# Fitting a helical minibinder to FabZ, swap by swap

How does a helix grip a surface that mixes oily side chains, charged groups and stretches of strand? Burying the oily parts is favorable, but any polar group covered along the way loses its water and may need a new partner. That is the problem at this site on FabZ, the 3-hydroxyacyl-[acyl-carrier-protein] dehydratase of Yersinia pestis.

The target sequence: MTTDTHTLHIEEILDLLPHRFPFLLVDRVLDFEEGKFLRAVKNVSFNEPFFQGHFPGKPIFPGVLILEAMAQATGILAFKSRGKLEPGELYYFAGIDEARFKRPVVPGDQMIMEVEFVKERRGLTRFTGVAKVDGEIVCTATMMCARSKPAAPAESVVVKPDVVKPDVVKPDVVNPVVKES

The starting minibinder, 92 residues long: SEAAIKIAFYLRLLRIADNLFGALEKHLEKAVADGEGGAKADLKEFRKLRKLFKEELALVKSTDPGDLPEIEQHFRRAAAYLEQGQQLAERH

Predicted structure:
């Protein structure tokens, strides 16, 4: 029953994160300390579905995917520190305070992500993240992620409306649909 | 369905992109306040790009989920607007 206590392989990551192909962007956790930091890797390959039909001759890993990968890393840190997601519980990207992109990430790059816990308040957690390739910084960001718990089995007061539910605020049928305008 | 899963993922990425647009706009506003050359023109162009980005995001939300290629095209244009905005912000 001996395991690497500071390394997490893909099967352990799959147990922690709900993301699956092609949306899971963390291949391995290299090290972590509960409540402090986590270091993880994303190996960027040309076979990523995100490169199909995009920019012949210039395959660049999008900056928003760098941020998403780091957010997934923060999720692993949060779940190792505070417990796995419970049924019906969500972990989501709540905001960015600062982000800087210093160089492009391309197929063949091994992107090393370090995320650090800053503080938590009412289920909203601030992390800092740094992504590196070949020891050089490619991205830095301050990110907020949120964890919501399912309501206890209580009255149906606030549990039914889901903000992501397509309870459209207003229909767009009044907008004229012009193909090329 | 597989299309619904992809659309949900695109919307998640576009939400992150909109947050990034906001952070970059604040950066450019500081450059204008500091009197950096070209910052006013760059902020004006940046805001046009952000408006175009938001229009594409709205189209991702409103396009028939059965028309996945059209949704993916809106996503690609939105991503391109963000990349152009990043280049403007990085001048400062």

Every structure and binding outcome here is computed rather than measured.

In the starting model, the binder's helix 1 makes most of the contact. Its I5 and F9 lie against target F23, its R12, L13 and I16 meet the target helix around E68, and its N19 and L20 reach the target strands. From helix 3, binder Q86 touches target F101. Each mutant is compared with the baseline, meaning the best design so far.

## I5Y and L13S

What I5Y and L13S do, basically, is reduce predicted binding. In the baseline, I5 rests on target F23, and L13 on target L65 and E68. Serine would remove nonpolar surface while tyrosine adds bulk, but the mutant has no reliable pose to show which matters. Neither swap is kept.

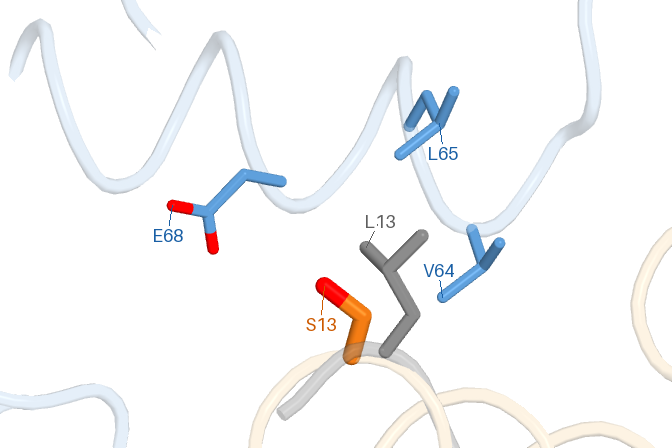
L13S near target V64, L65 and E68, with the old side chain gray, the new one orange and target residues blue. Dashes in these pictures mark polar contacts in a single prediction; the description keeps to bonds found in a majority of the models.

## R12I and Q86L

The predicted outcome for R12I with Q86L, relative to the baseline, is a large loss. Binder R12 forms a salt bridge with target E68, which isoleucine cannot do, and binder Q86 lies against target F101. Losing the charge pair may contribute, though the swaps come together and the mutant's placement is uncertain.

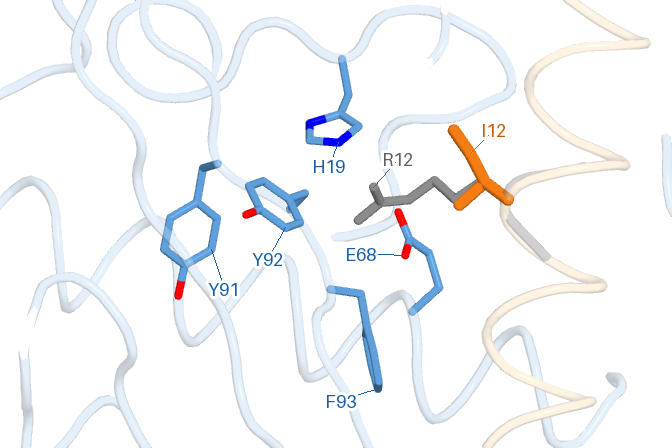
R12I laid onto the earlier design's pose, near target E68, Y92 and F93.

## F9I

The F9I mutant is predicted to bind far more weakly than the baseline. Binder F9 sits among target F23, F50 and L65, a hydrophobic cluster well suited to an aromatic ring. No dependable pose emerges for the mutant, but the smaller, branched isoleucine probably cannot span the same patch.

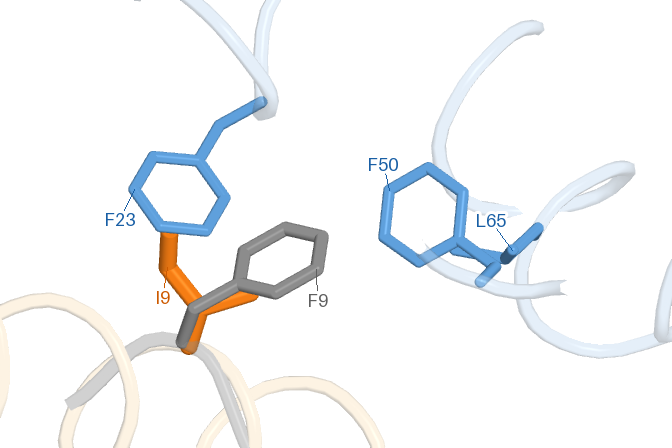
F9I laid onto the earlier design's pose, beside target F23, F50 and L65.

## L13K and I16W

Here's the takeaway for L13K with I16W: predicted binding deteriorates sharply. Binder L13 covers target L65 and E68, while I16 nestles among target V64, L67, E68 and F93. Lysine could bury a charge and tryptophan could crowd its neighbors, although neither idea can be checked without a trustworthy pose.

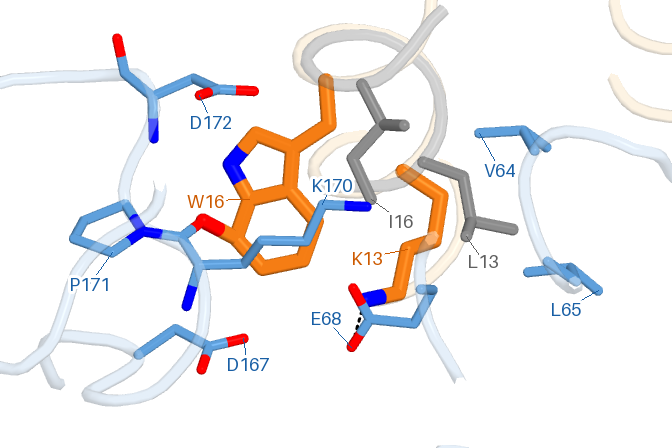
I16W and L13K, with target residues including V64, L65 and E68.

## L13A

Computed for L13A: weaker binding to the target. Leucine's reach to target L65 and E68 is cut back to a methyl group. The new contacts are unresolved, but this lone swap suggests that binder position 13 benefits from a larger side chain.

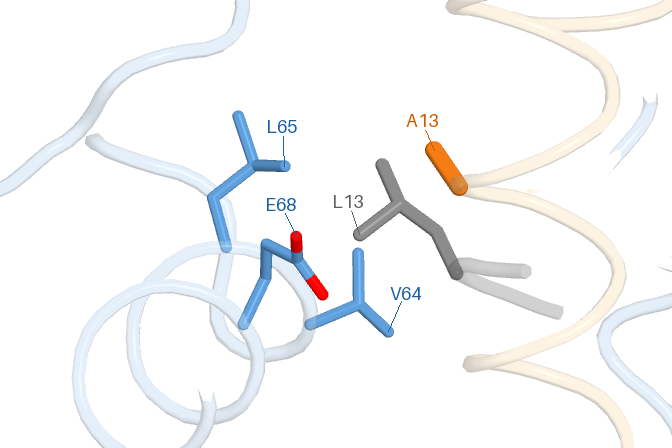
L13A beside target V64, L65 and E68.

## N19G and E90F

With N19G and E90F introduced, predicted affinity falls steeply. Binder N19 lies against target G95 and I96, while E90, on helix 3, only grazes target F101. Glycine removes a side chain and tends to loosen helices, which is one possible cause. The mutant cannot be placed reliably, and E90F may share the blame.

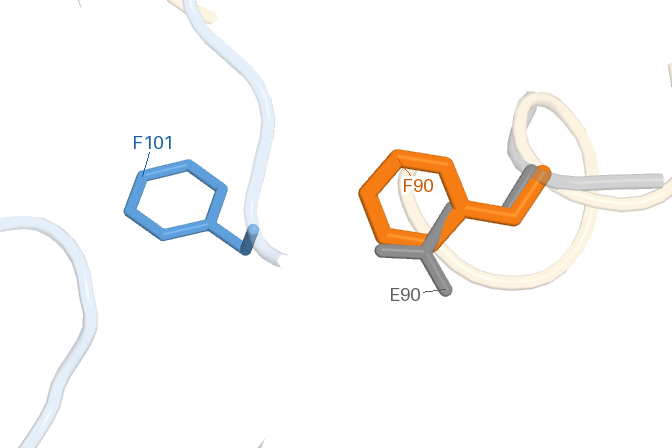
E90F laid onto the earlier design's pose, next to target F101.

## R76N and Q86A

What R76N and Q86A do is lower predicted binding. Both shorten side chains on helix 3, where R76 brushes target Q52 and Q86 leans on target F101. Alanine would presumably cover less of that ring, but the mutant's pose is too uncertain to say.

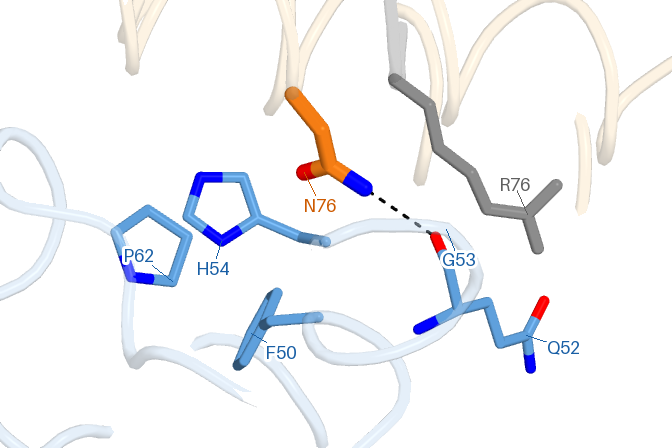
R76N near target Q52, G53 and H54.

## F9I and E90L

Against the baseline, the modelled result for F9I with E90L is a loss. The binder again gives up the ring that meets target F23, F50 and L65. The drop is milder than for F9I alone, so a leucine near target F101 may compensate a little, though there is no firm pose to support this. The starting design is still the baseline.

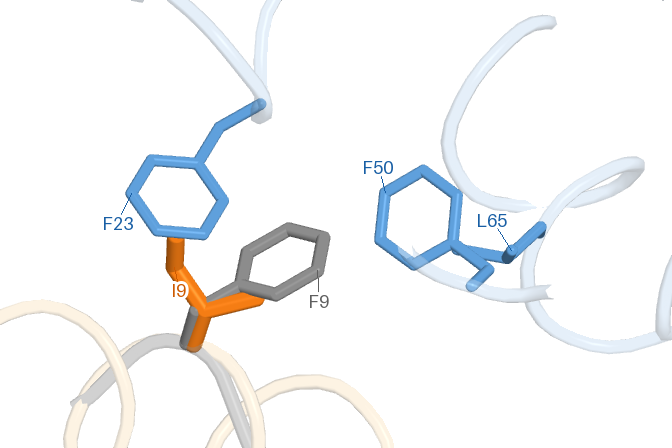
F9I overlaid on the earlier design's pose, with target F23, F50 and L65.

## N19V

For the N19V mutant, predicted binding is weaker than the baseline's. Asparagine touches G95 and I96 on the target strand, while valine's contacts cannot be assigned. Valine branches right beside the backbone, so it may lack the reach or shape for this spot.

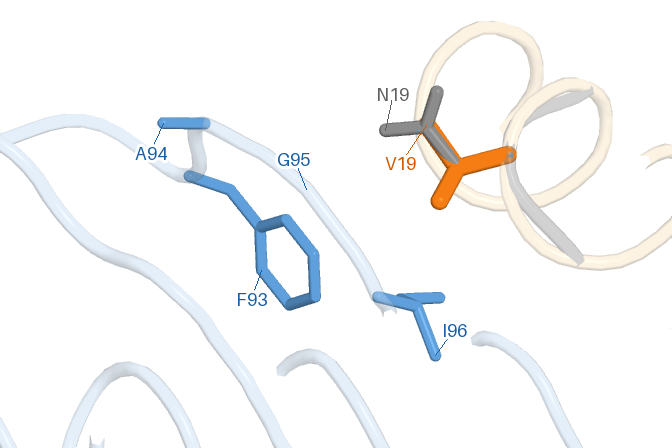
N19V laid onto the earlier design's pose, along target F93, A94, G95 and I96.

## L13Y and K61W

The takeaway for L13Y with K61W: predicted binding improves greatly. Where leucine meets target L65 and E68, tyrosine lies across target P62, V64 and L65, a nonpolar patch that plausibly suits its broad ring. On helix 2, K61 has no steady contact, and its replacement only skims target P161. The contacts point toward tyrosine, though the pair does not isolate it.

The pose also shifts. Binder R12 trades its packing on target E68 for target F23, and binder L20 gains target I96. Binder I5 leaves target F23, and binder I16 leaves target L67. Both swaps enter the new baseline.

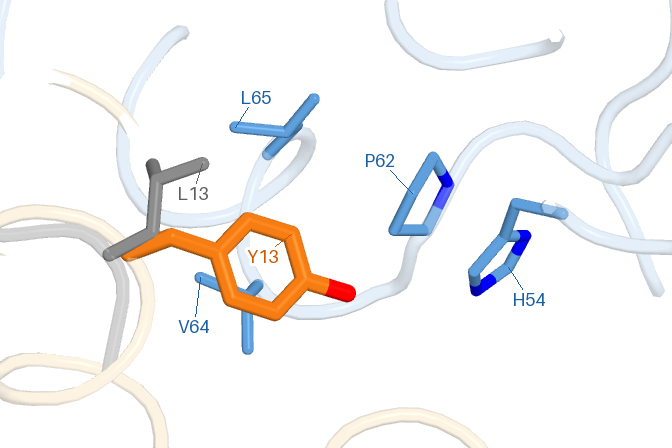
L13Y with the old binder laid onto the new pose, near target P62, V64 and L65.

## E55D and V60F

Computed for E55D with V60F: essentially unaltered binding. Neither helix 2 position holds a lasting contact with the target before or after, which probably explains the indifference despite a shift in pose. The baseline stays.

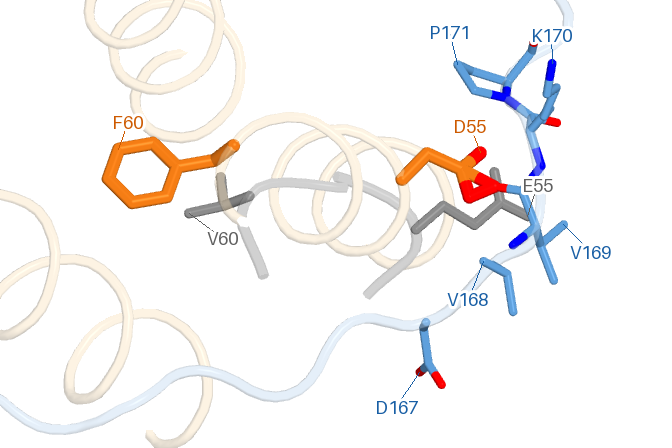
E55D and V60F, with target residues D167 through P171.

## N19M

With N19M introduced, predicted affinity rises. In the current baseline, asparagine rests only on target I96, whereas methionine stretches across target F93, G95 and I96. Its long, flexible, nonpolar chain seems to follow the strand in a way that valine, tried in the starting design, may not.

As the pose adjusts, binder R15 gains a hydrogen bond to the backbone of target F93, and binder I16 settles against that same residue. Binder L20 lets go of target I96. N19M is carried forward.

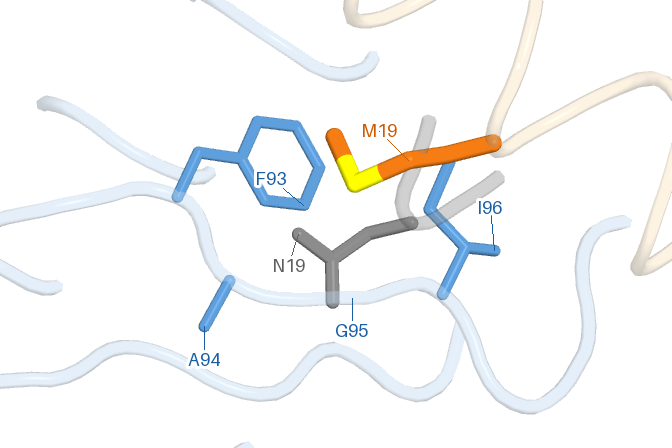
N19M alongside target F93, A94, G95 and I96.

## G22N

G22N basically leaves predicted binding as it is. The position is on helix 1, but neither glycine nor asparagine steadily touches the target, even as the pose moves. The added amide appears to have no partner across the interface, and the swap is dropped.

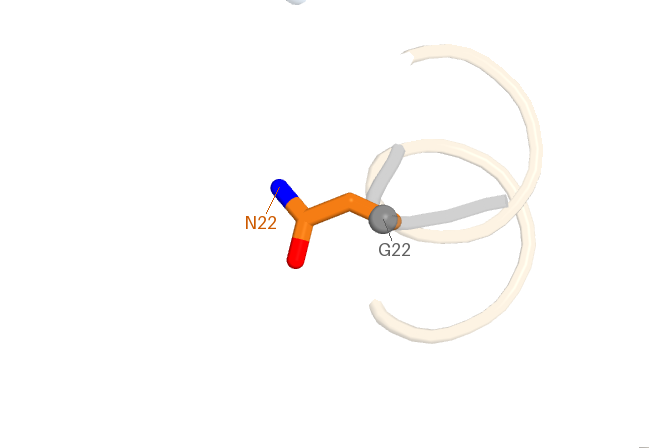
G22N, with no target residue close enough to be drawn.

## W61L and H92N

Compared with the baseline, the predicted outcome for W61L with H92N is a wash. Binder W61 now rests on target V168, while leucine just brushes target P161. At the binder's tip, histidine and asparagine both graze target R100. The tryptophan thus looks dispensable, which indirectly supports Y13 as the source of the earlier gain. The baseline keeps W61 and H92.

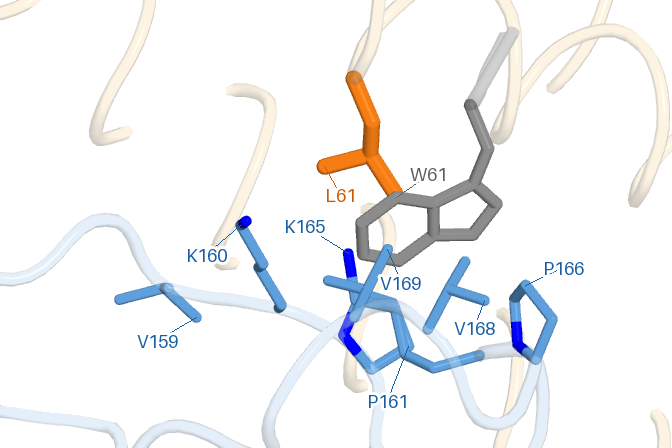
W61L near target P161, P166 and V168.

## L82Q and E83Y

The mutant carrying L82Q and E83Y is predicted to bind more strongly than the baseline. On helix 3, L82 hardly reaches target V64, but glutamine sits against it. Binder E83 contacts target F55, and tyrosine keeps that contact while adding target I60. An aromatic ring is likely a better match than a carboxylate for these oily loop residues.

The pose shifts too, bringing binder F9 onto target P22. Neither swap can be credited alone, and both join the baseline.

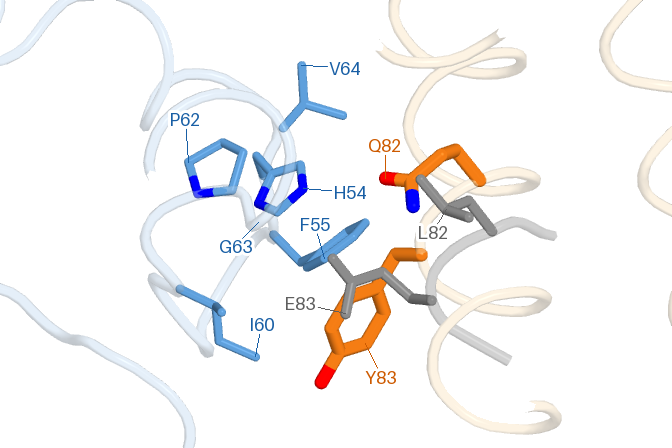
E83Y and L82Q near target F55, I60 and V64.

## M19W and E90W

Here's the takeaway for M19W with E90W: modelled binding deteriorates badly. In this baseline, binder E90 lies against target R100 and F101, forming a salt bridge to the first and a hydrogen bond to the backbone of the second. Tryptophan there touches target F101 and K102 but makes neither polar link.

Binder W19 keeps methionine's partners and adds target A94. Yet the pose moves, binder R15 loses its hydrogen bond to target F93, and binder H27 comes off target R100. Extra bulk apparently cannot repay these losses, whichever swap is chiefly responsible.

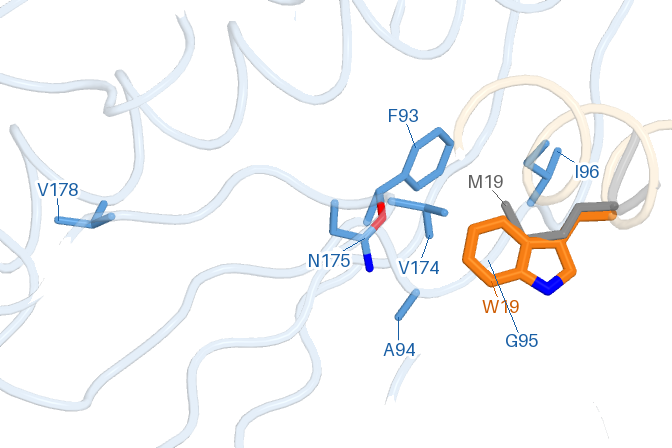
M19W beside target F93, A94, G95 and I96.

## F9W and Y13V

Computed for F9W with Y13V: weaker binding. Tryptophan retains phenylalanine's partners, target P22, F23, F50 and L65. Valine, however, loses target P62 and scarcely reaches target V64 and L65. Binder L20 picks up target V64 in the shifted pose. The missing tyrosine ring is the likelier cause, although F9W is not tested alone.

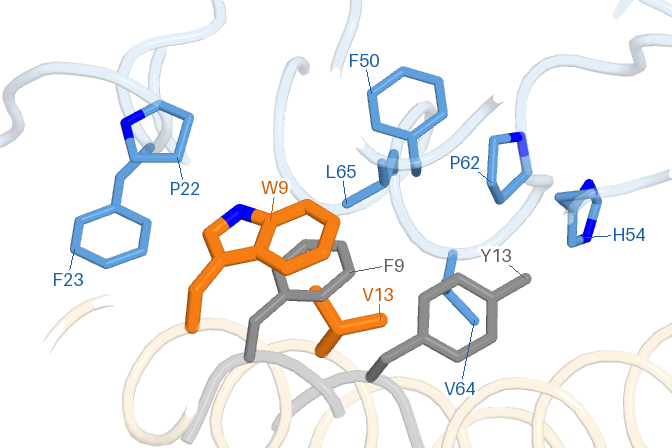
F9W and Y13V among target F23, F50, P62, V64 and L65.

## L11A and R76M

With L11A and R76M introduced, predicted affinity holds about steady. Binder position 11 makes no consistent contact either way, and methionine at 76 lies against target G53 as arginine does, suggesting that this contact needs no charge. Binder F9 slips off target F50 as the pose shifts, with no evident net cost. Neither swap is kept.

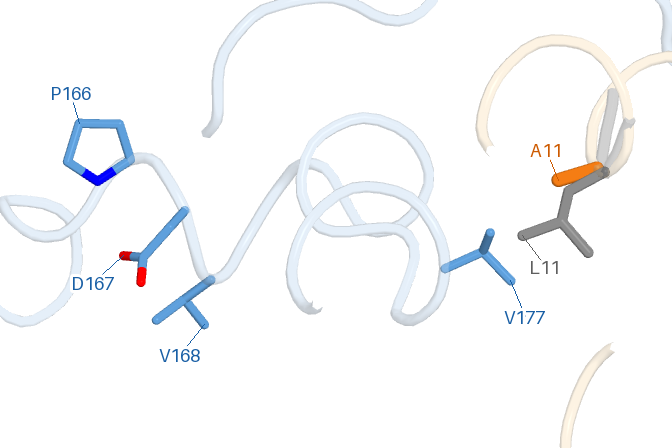
L11A, with target P166, D167, V168 and V177.

## The best design: L13Y, N19M, K61W, L82Q and E83Y

The best design of the series carries these five swaps. It ranks far above the start in predicted binding, and its interface is modelled with confidence.

Its sequence: SEAAIKIAFYLRYLRIADMLFGALEKHLEKAVADGEGGAKADLKEFRKLRKLFKEELALVWSTDPGDLPEIEQHFRRAAAYQYQGQQLAERH

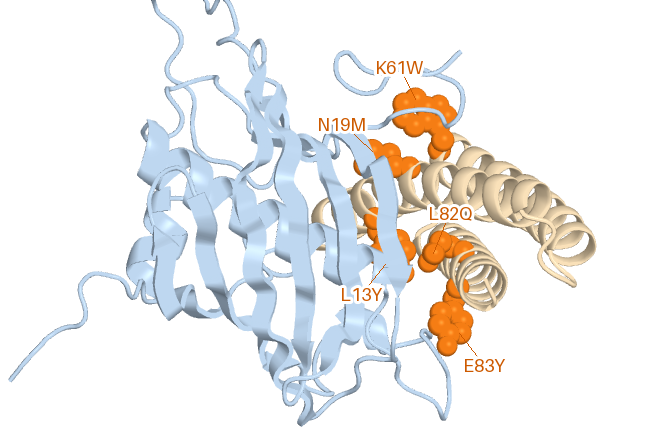
The whole final complex, with the target pale blue, the binder pale orange and the side chains that differ from the start as orange spheres.

## What FabZ wants from a binder

The predictions favor a hydrophobic stripe along binder helix 1. Position 9 suits an aromatic ring against target P22, F23, F50 and L65, and position 13 suits tyrosine over target P62, V64 and L65. Position 19 does best with a flexible methionine along target F93, G95 and I96. Binder I16 and L20 complete the stripe with medium-sized aliphatic side chains.

On helix 3, the favored design pairs Q82, against target V64, with Y83, against target F55 and I60. Polar links appear worth preserving too: binder R15 to the backbone of target F93, binder H27 to target R100, and binder E90 to target R100 and the F101 backbone.

The predictions argue against isoleucine at binder position 9, alanine at 13 and valine at 19. Paired swaps add more tentative warnings against serine, valine or lysine at 13, tryptophan at 16, glycine or tryptophan at 19, aromatics at 90, and replacing R12 or Q86 with nonpolar residues. Swaps at binder positions 11, 22, 55 and 60, which lack steady target contacts, are expected to offer little.